A leucine on a loop, just past the end of a helix, lies at the centre of the site on our target, a FecR N-terminal domain-containing protein from Pseudomonadota. The binder is an antibody Fv. Every structure and binding outcome described here is computed, and none has been measured.

The target sequence is: MNPTSSSPNPGVWEAALAWVQRQHDESAFDAAAQQELIAWLRQDPEHRRAYDRAARLWLIAGLVPPVNDLDPPSDCKGPTDA

The starting design is: VH: QVQLQQSGPGLVKPSGTLSLTCAVSGASSSGGVYWSWVRQSPGRGLEWIGGIFPGVPPFYSPSLKSRVTMSVDQPKNQFSLHLTSVTAADTAVYYCARLDEDDEYWGQGTLVTVSS VL: DIQLTQSPSSLSVSVGDRVTITCRASQAIGKYLAWYQQKPGKAPKLLLYAASNLFSGVPSRFSGSGSGTDFTLTISSLQPEDFATYYCQHASYTKFFGGGTKVEIK

This is the structural model for those sequences.
Amino acid sequence: MNPTSSSPNPGVWEAALAWVQRQHDESAFDAAAQQELIAWLRQDPEHRRAYDRAARLWLIAGLVPPVNDLDPPSDCKGPTDA
Amino acid sequence: QVQLQQSGPGLVKPSGTLSLTCAVSGASSSGGVYWSWVRQSPGRGLEWIGGIFPGVPPFYSPSLKSRVTMSVDQPKNQFSLHLTSVTAADTAVYYCARLDEDDEYWGQGTLVTVSS
Amino acid sequence: DIQLTQSPSSLSVSVGDRVTITCRASQAIGKYLAWYQQKPGKAPKLLLYAASNLFSGVPSRFSGSGSGTDFTLTISSLQPEDFATYYCQHASYTKFFGGGTKVEIK
Repeated sequence: MNPTSSSPNPGVWEAALAWVQRQHDESAFDAAAQQELIAWLRQDPEHRRAYDRAARLWLIAGLVPPVNDLDPPSDCKGPTDA
Repeated sequence: QVQLQQSGPGLVKPSGTLSLTCAVSGASSSGGVYWSWVRQSPGRGLEWIGGIFPGVPPFYSPSLKSRVTMSVDQPKNQFSLHLTSVTAADTAVYYCARLDEDDEYWGQGTLVTVSS
Repeated sequence: DIQLTQSPSSLSVSVGDRVTITCRASQAIGKYLAWYQQKPGKAPKLLLYAASNLFSGVPSRFSGSGSGTDFTLTISSLQPEDFATYYCQHASYTKFFGGGTKVEIK
């Protein structure tokens, strides 16, 4: 099902990972940081796709859930069909 | 297809440094991967040591973070573990793991014995 | 620290049986619990994450439920390859594993 090239632009991917990491660090993620994340997500659909993918990988890796998680879109599941 | 091959000494002296390397073949070095080390011993059971998303600082178990260092060499597709000041409590089978999107791969395991 | 208590510690079962394993956390952890399978001499293998999400390639006979403190792994019809030890794991930086549940042939 999924295309082999689902990875986002490398700079965008690293930014998405950094946002997810920051989101899980309560001392680094205040209301101002949340507004920055929302603005970044709205700039480009690629930003939202990268963020959703990074958040999913974070959960699969068994890391601490986001304190200030933003609801993913309904198509946030993995690339494979059941 | 994707294979994780672990290497490193199986015997380490107390107060020494445990060093293991996990080499990956058959996989791209591009992003979207997560690397981790886990160990297992009869006395402690299964224990996560730490992990790395490339481009993000490593995450370490709080109980080990003062003694552990992990690194990824992306050009060589290698993932390394260093644990200093080892004692008998660090005797365990050590596993590396790699998560590629929806695929999980594990190394074969390395028994490391800490003994004089 | 969060402690995870699995029960039972072992089960003797037959192929085709419905198997239920429980994991209890010492304090509420939302849905952030994973399940792993491990066979002797082999590395652990992820089955489920976030309590109920089936990892890629895992057969649909495996399912998970729970939130808060009480979690369940269910195998709807045990297959010969399912004899193994199962571990729950809290998804956190401190990543605590339960003590394991050994599922063995009757």

Binder residues are marked HC for the heavy chain or LC for the light chain, and unmarked residues are the target's. Numbering is sequential along each chain.

That leucine is L63, initially surrounded by HC Y34, HC W48, HC F53, HC F59 and LC A91. Nearby, light-chain aromatics cover L59 and I60, while HC E101 and HC D102 form salt bridges with R53 and R56. Each variant is made from, and compared with, the best design so far, called the parent.

HC F53, in CDR-H2, rests against L17, L57, W58 and L63. Is binding lost with HC F53I? No, predicted binding improves, and this variant becomes the parent. Isoleucine keeps the same partners, while LC K95 gains a hydrogen bond to the G62 backbone and HC F59 leaves Q21. The smaller, branched side chain may let the binder settle better against this hydrophobic patch.

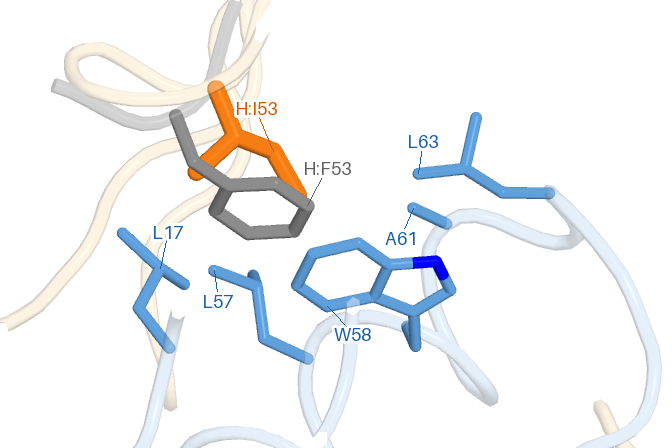
HC F53I is shown with the old side chain in gray, the new one in orange, and target residues L17, L57, W58, A61 and L63 in blue. Only one of the repeated predictions is pictured each time, with dashes for its possible hydrogen bonds; the description keeps to bonds found in a majority of the models.

HC Y34 contacts A61 and L63, HC F59 contacts W58 and L63, and LC Y32 contacts L59 and P65. Do HC Y34W, HC F59L and LC Y32W leave binding intact? No, they severely impair predicted binding, and the parent stays. The binder can no longer be placed reliably on the target. Resizing three interface aromatics at once probably spoils the fit, though none can be singled out.

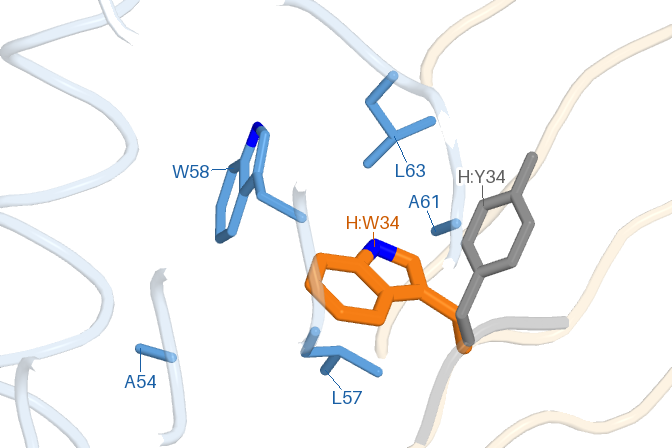
HC Y34W is shown near L57, W58, A61 and L63, with the variant laid onto the parent's pose.

HC G31 only grazes R53, whereas HC Y34 and HC I53 both meet L63. How would you characterise the effect of HC G31P, HC Y34W and HC I53L? Unfavourable: modelled binding suffers, and the variant is dropped. Proline reaches W13, and the tryptophan and leucine keep their predecessors' partners, so the contacts do not explain the decline.

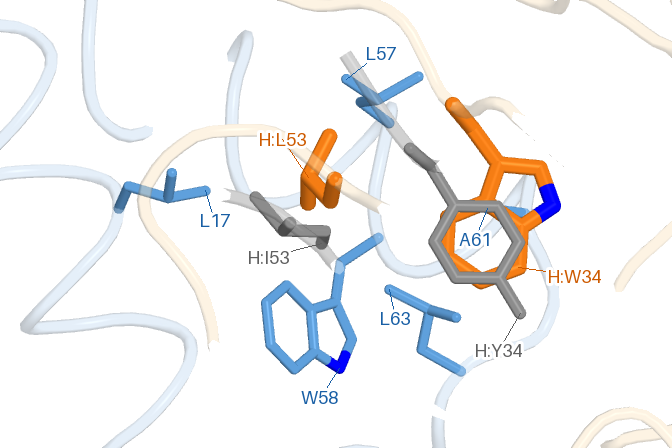
HC I53L and HC Y34W appear with L17, L57, W58, A61 and L63.

HC P57, in CDR-H2, brushes Q21. With HC P57D, is binding tightened or loosened? Seemingly neither, according to the prediction, and the parent is kept. Aspartate finds no lasting partner, which suggests that this position lies at the rim, where a charge can face water.

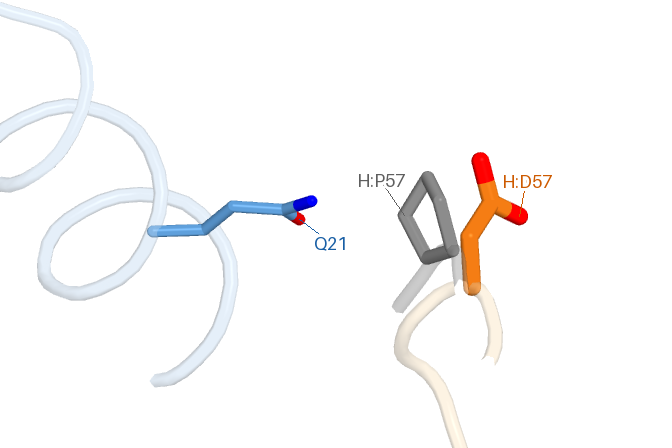
HC P57D is drawn with Q21.

HC S30 has no consistent target contact, HC Y34 lies against A61 and L63, and LC Y93 skims E26 and V64. Is binding lost with HC S30L, HC Y34W and LC Y93F? Yes, predicted binding declines, so the parent stands. Leucine finds no partner, tryptophan retains A61 and L63, and phenylalanine skims H24 and V64. HC Y34W recurs in three poorer variants and may be too bulky, but it has not been tested alone.

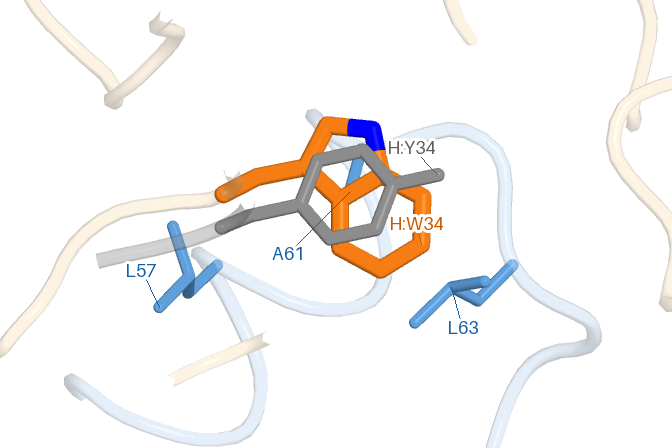
HC Y34W is shown beside L57, A61 and L63.

HC V56 touches L17, Q21 and W58, and LC S92 shares a backbone-to-backbone hydrogen bond with G62. Do HC V56W and LC S92Y leave binding intact? No, they impair computed binding and are discarded. Tryptophan adds A18, and tyrosine meets L63, V64 and P65, but the binder shifts. LC Y32 trades L59 for P66, and both LC A91 and LC K95 lose G62. The larger rings seem to win their contacts at the expense of existing ones.

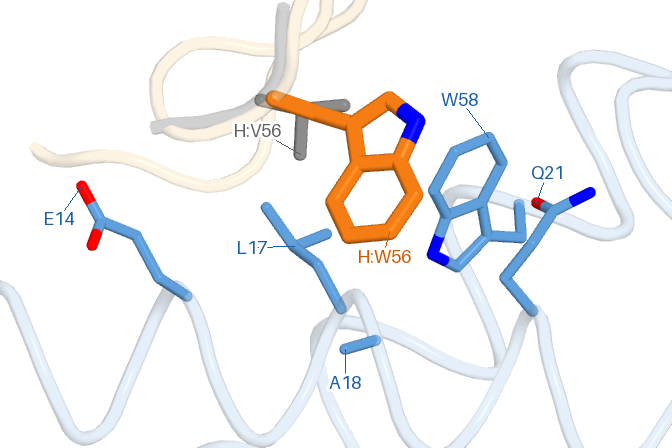
HC V56W is shown with L17, A18, Q21 and W58, with the parent laid onto the variant's pose.

HC Y34 sits on A61 and L63, LC K31 has no regular partner, and LC A91 touches G62. What is the effect of HC Y34F, LC K31Y and LC A91V? Unfavourable: predicted binding suffers, and the parent remains. Phenylalanine and valine keep the old contacts, the new tyrosine grazes L59, and LC N53 gains a hydrogen bond to the K77 backbone. Losing the HC Y34 hydroxyl might matter, but the contacts reveal no clear cause.

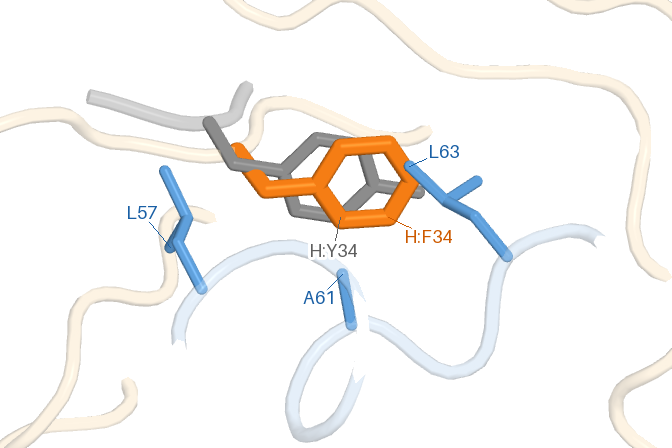
HC Y34F appears beside L57, A61 and L63.

Return to HC P57 and its faint contact with Q21. With HC P57V, is binding tightened or loosened? Apparently neither in the model, so proline stays. Valine brushes Q21 just as lightly. Since both an acid and a hydrophobic residue are tolerated, this side chain probably contributes little.

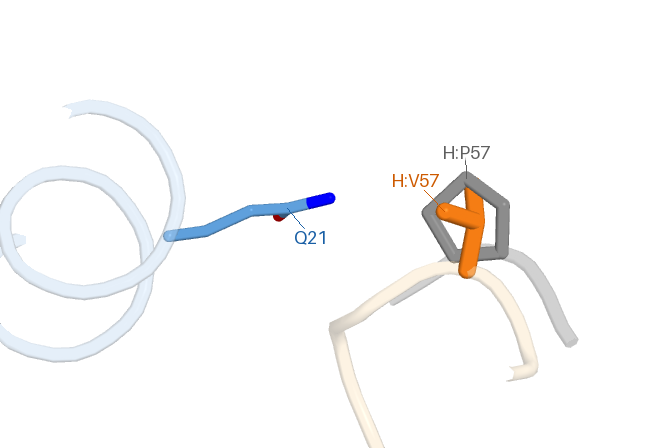
HC P57V is drawn with Q21.

HC I53 occupies the patch around W58, and HC L99, in CDR-H3, covers I60 and A61. Is binding lost with HC I53E and HC L99M? Yes, predicted binding falls sharply, and neither mutation is kept. No dependable arrangement of the complex emerges. Burying a charge among hydrophobic residues is costly, which makes glutamate the likelier cause, although methionine may contribute.

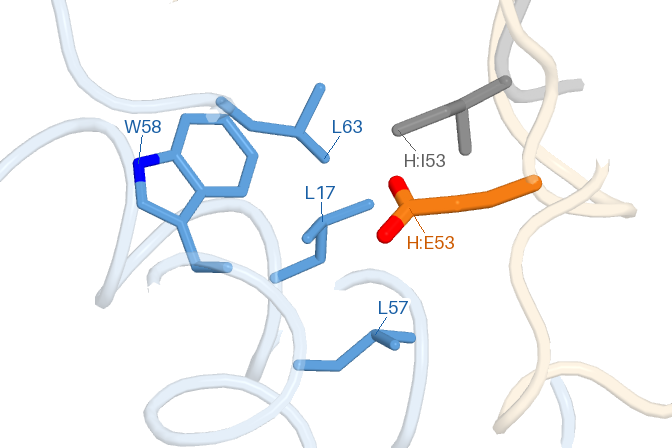
HC I53E is shown with L17, L57, W58 and L63.

HC G31 grazes R53, HC I53 fills the hydrophobic patch, and HC E101 forms a salt bridge with R53 while its backbone bonds to R56. Do HC G31S, HC I53Q and HC E101D leave binding intact? No, they greatly impair modelled binding, and the parent stays. The binder's placement is again uncertain. Even an uncharged polar group may suit the patch poorly, though shortening the acid or replacing the glycine could also hurt.

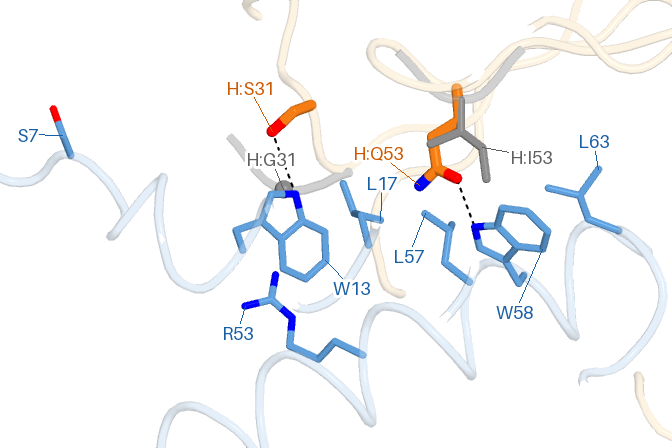
HC I53Q and HC G31S appear with W13, L17, R53, L57, W58 and L63.

HC Y34 and HC I53 flank L63, while LC K95 hydrogen-bonds to the backbone of A61 and G62. How do HC Y34L, HC I53H and LC K95H affect binding? Very unfavourably: predicted binding suffers badly, and the variant is set aside. There is no trustworthy pose to inspect. Histidine is more polar than isoleucine and shorter than lysine, so the patch and the backbone bonds could both be disturbed, on top of the loss of the tyrosine ring.

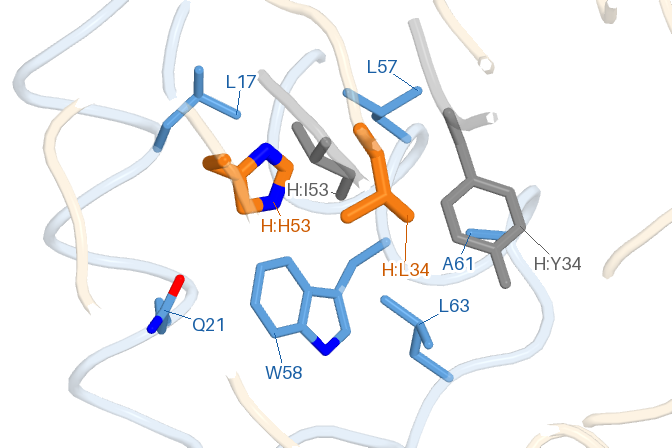
HC I53H and HC Y34L are shown with L17, L57, W58, A61 and L63.

HC S30 lacks a steady partner, LC A91 touches G62, and LC Y93 skims E26 and V64. With HC S30Y, LC A91M and LC Y93W, is binding tightened or loosened? Seemingly neither, as computed, and the parent is retained. Tyrosine finds no partner, methionine adds L59, and tryptophan meets P65. HC Y34 gains L57, but LC K95 loses its bond to G62, so gains and losses may cancel.

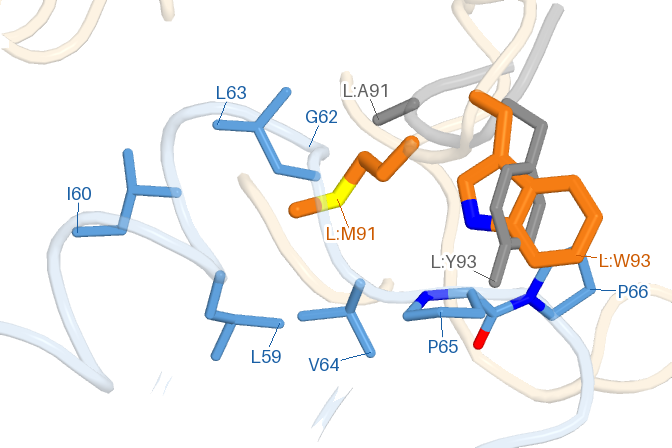
LC A91M and LC Y93W appear with L59, G62, L63, V64 and P65.

HC G31 has only slight contact with R53, as LC Y93 has with E26 and V64, while HC V56 lies against L17, Q21 and W58. Is binding lost with HC G31L, HC V56S and LC Y93R? No, binding is predicted to improve, and all three enter the parent. Leucine rests on P8, P10 and W13, and its backbone hydrogen-bonds to S7 and W13. Serine keeps only L17, and the nearby HC P54 backbone gains a bond to W13. Arginine touches L63 and bonds to the backbone of L63 and V64, while LC A91 loses G62. The new hold around W13 is a plausible reason, but the mutations cannot be separated.

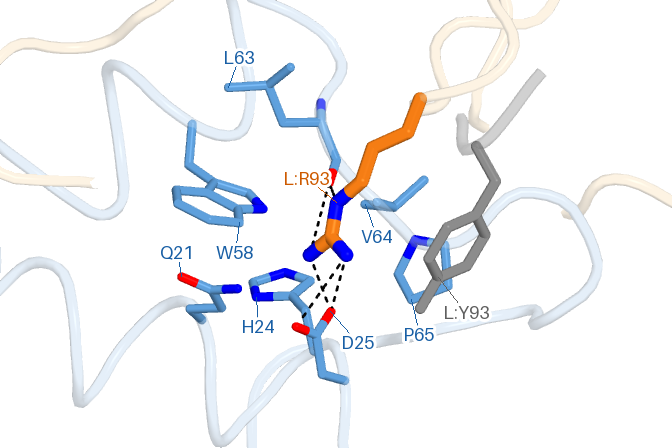
LC Y93R is shown near W58, L63, V64 and P65, with the earlier binder laid onto the variant's pose.

HC S30 now brushes S7 and R53, LC F55 covers I60, and LC R93 bonds to L63 and V64. Do HC S30G, LC F55R and LC R93A leave binding intact? Yes, predicted binding is essentially untouched, and the parent stays. Glycine still brushes S7, the new arginine keeps I60, and alanine merely grazes V64. HC L99 loses I60 and A61, while HC Y34 gains L57 and LC A91 regains G62. The bonds made by LC R93 therefore look dispensable, or at least replaceable.

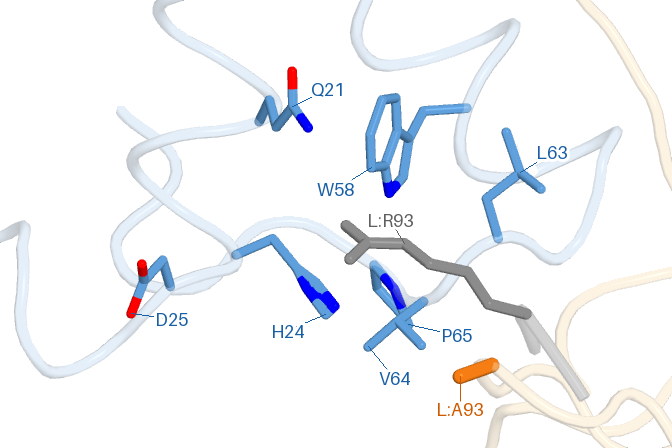
LC R93A is shown near W58, L63, V64 and P65.

HC G32 lightly touches P8, W13, R53 and L57, HC E101 now forms a salt bridge with R56, and LC A91 skims G62, L63 and V64. How would you characterise the effect of HC G32L, HC E101W and LC A91P? Strongly unfavourable: computed binding suffers greatly, and the variant is dropped. Yet leucine meets P8, W13 and R53, tryptophan spreads over N2, P3, R53 and R56, and proline contacts G62. HC D102 also pairs with R56, although HC L31 loses P8. These contacts do not account for so large a fall, which might reflect crowding or loop strain.

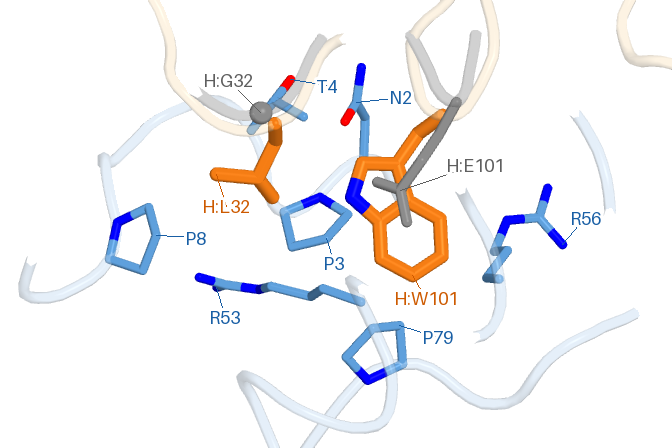
HC E101W and HC G32L appear with N2, P3, P8, R53 and R56.

In the parent, HC E101 still pairs with R56, and LC R93 bonds to L63 and V64. With HC E101L and LC R93P, is binding tightened or loosened? Tightened, by the look of the prediction, and both are kept. Leucine lies against R53, R56 and L57, while proline has no lasting target contact. The HC G32 backbone bonds to R53, HC Y34 gains L57 and LC I29 reaches P66, though HC L31 loses P8. Arginine has a hydrocarbon stem below its charged tip, and covering those stems may be worth more than an exposed salt bridge. Proline may also help by shaping CDR-L3.

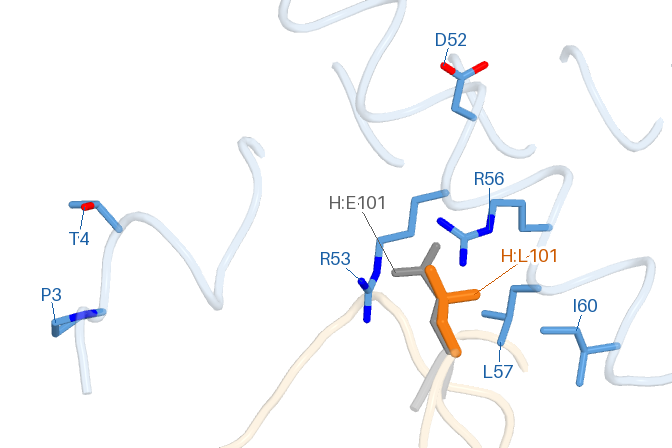
HC E101L is shown with R53, R56, L57 and I60.

This variant is the best overall and is predicted to bind far better than the starting design. It carries HC G31L, HC F53I, HC V56S, HC E101L and LC Y93P.

Its sequence is: VH: QVQLQQSGPGLVKPSGTLSLTCAVSGASSSLGVYWSWVRQSPGRGLEWIGGIIPGSPPFYSPSLKSRVTMSVDQPKNQFSLHLTSVTAADTAVYYCARLDLDDEYWGQGTLVTVSS VL: DIQLTQSPSSLSVSVGDRVTITCRASQAIGKYLAWYQQKPGKAPKLLLYAASNLFSGVPSRFSGSGSGTDFTLTISSLQPEDFATYYCQHASPTKFFGGGTKVEIK

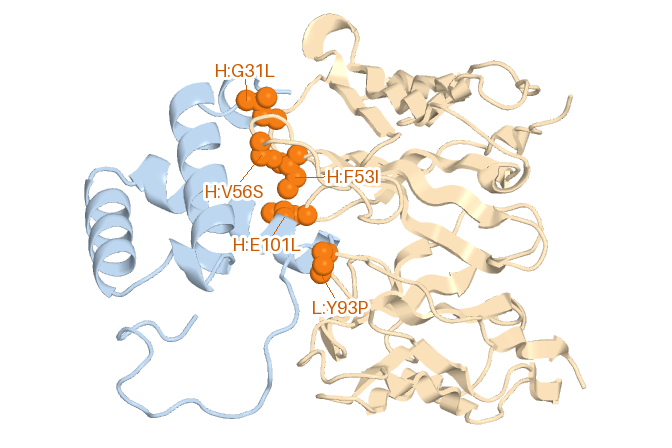
The whole final complex is shown with the target in pale blue, the binder in pale orange, and side chains that differ from the start as orange spheres.

What, then, does this target want? The predictions favour a compact hydrophobic side chain at HC 53, facing L17, L57, W58 and L63. Isoleucine there is the only improvement traced to a single mutation. Around it, the favoured design keeps the aromatics HC Y34 and HC F59 on L63, HC L99 on I60 and A61, and LC Y32 and LC Y49 on L59. LC S92 and LC K95 supply hydrogen bonds to the target backbone around G62. On the evidence of combined mutations, the predictions also favour leucine at HC 31 against W13, leucine at HC 101 against R53 and R56, and a small residue at HC 56. HC 57 and LC 93 appear tolerant of varied side chains.

The predictions argue against polar or charged residues at HC 53, replacement of HC Y34, and tryptophan at HC 56 or HC 101, although each warning comes from variants with several mutations. Larger side chains often add contacts without improving predicted binding, so a close hydrophobic fit appears to matter more here than bulk.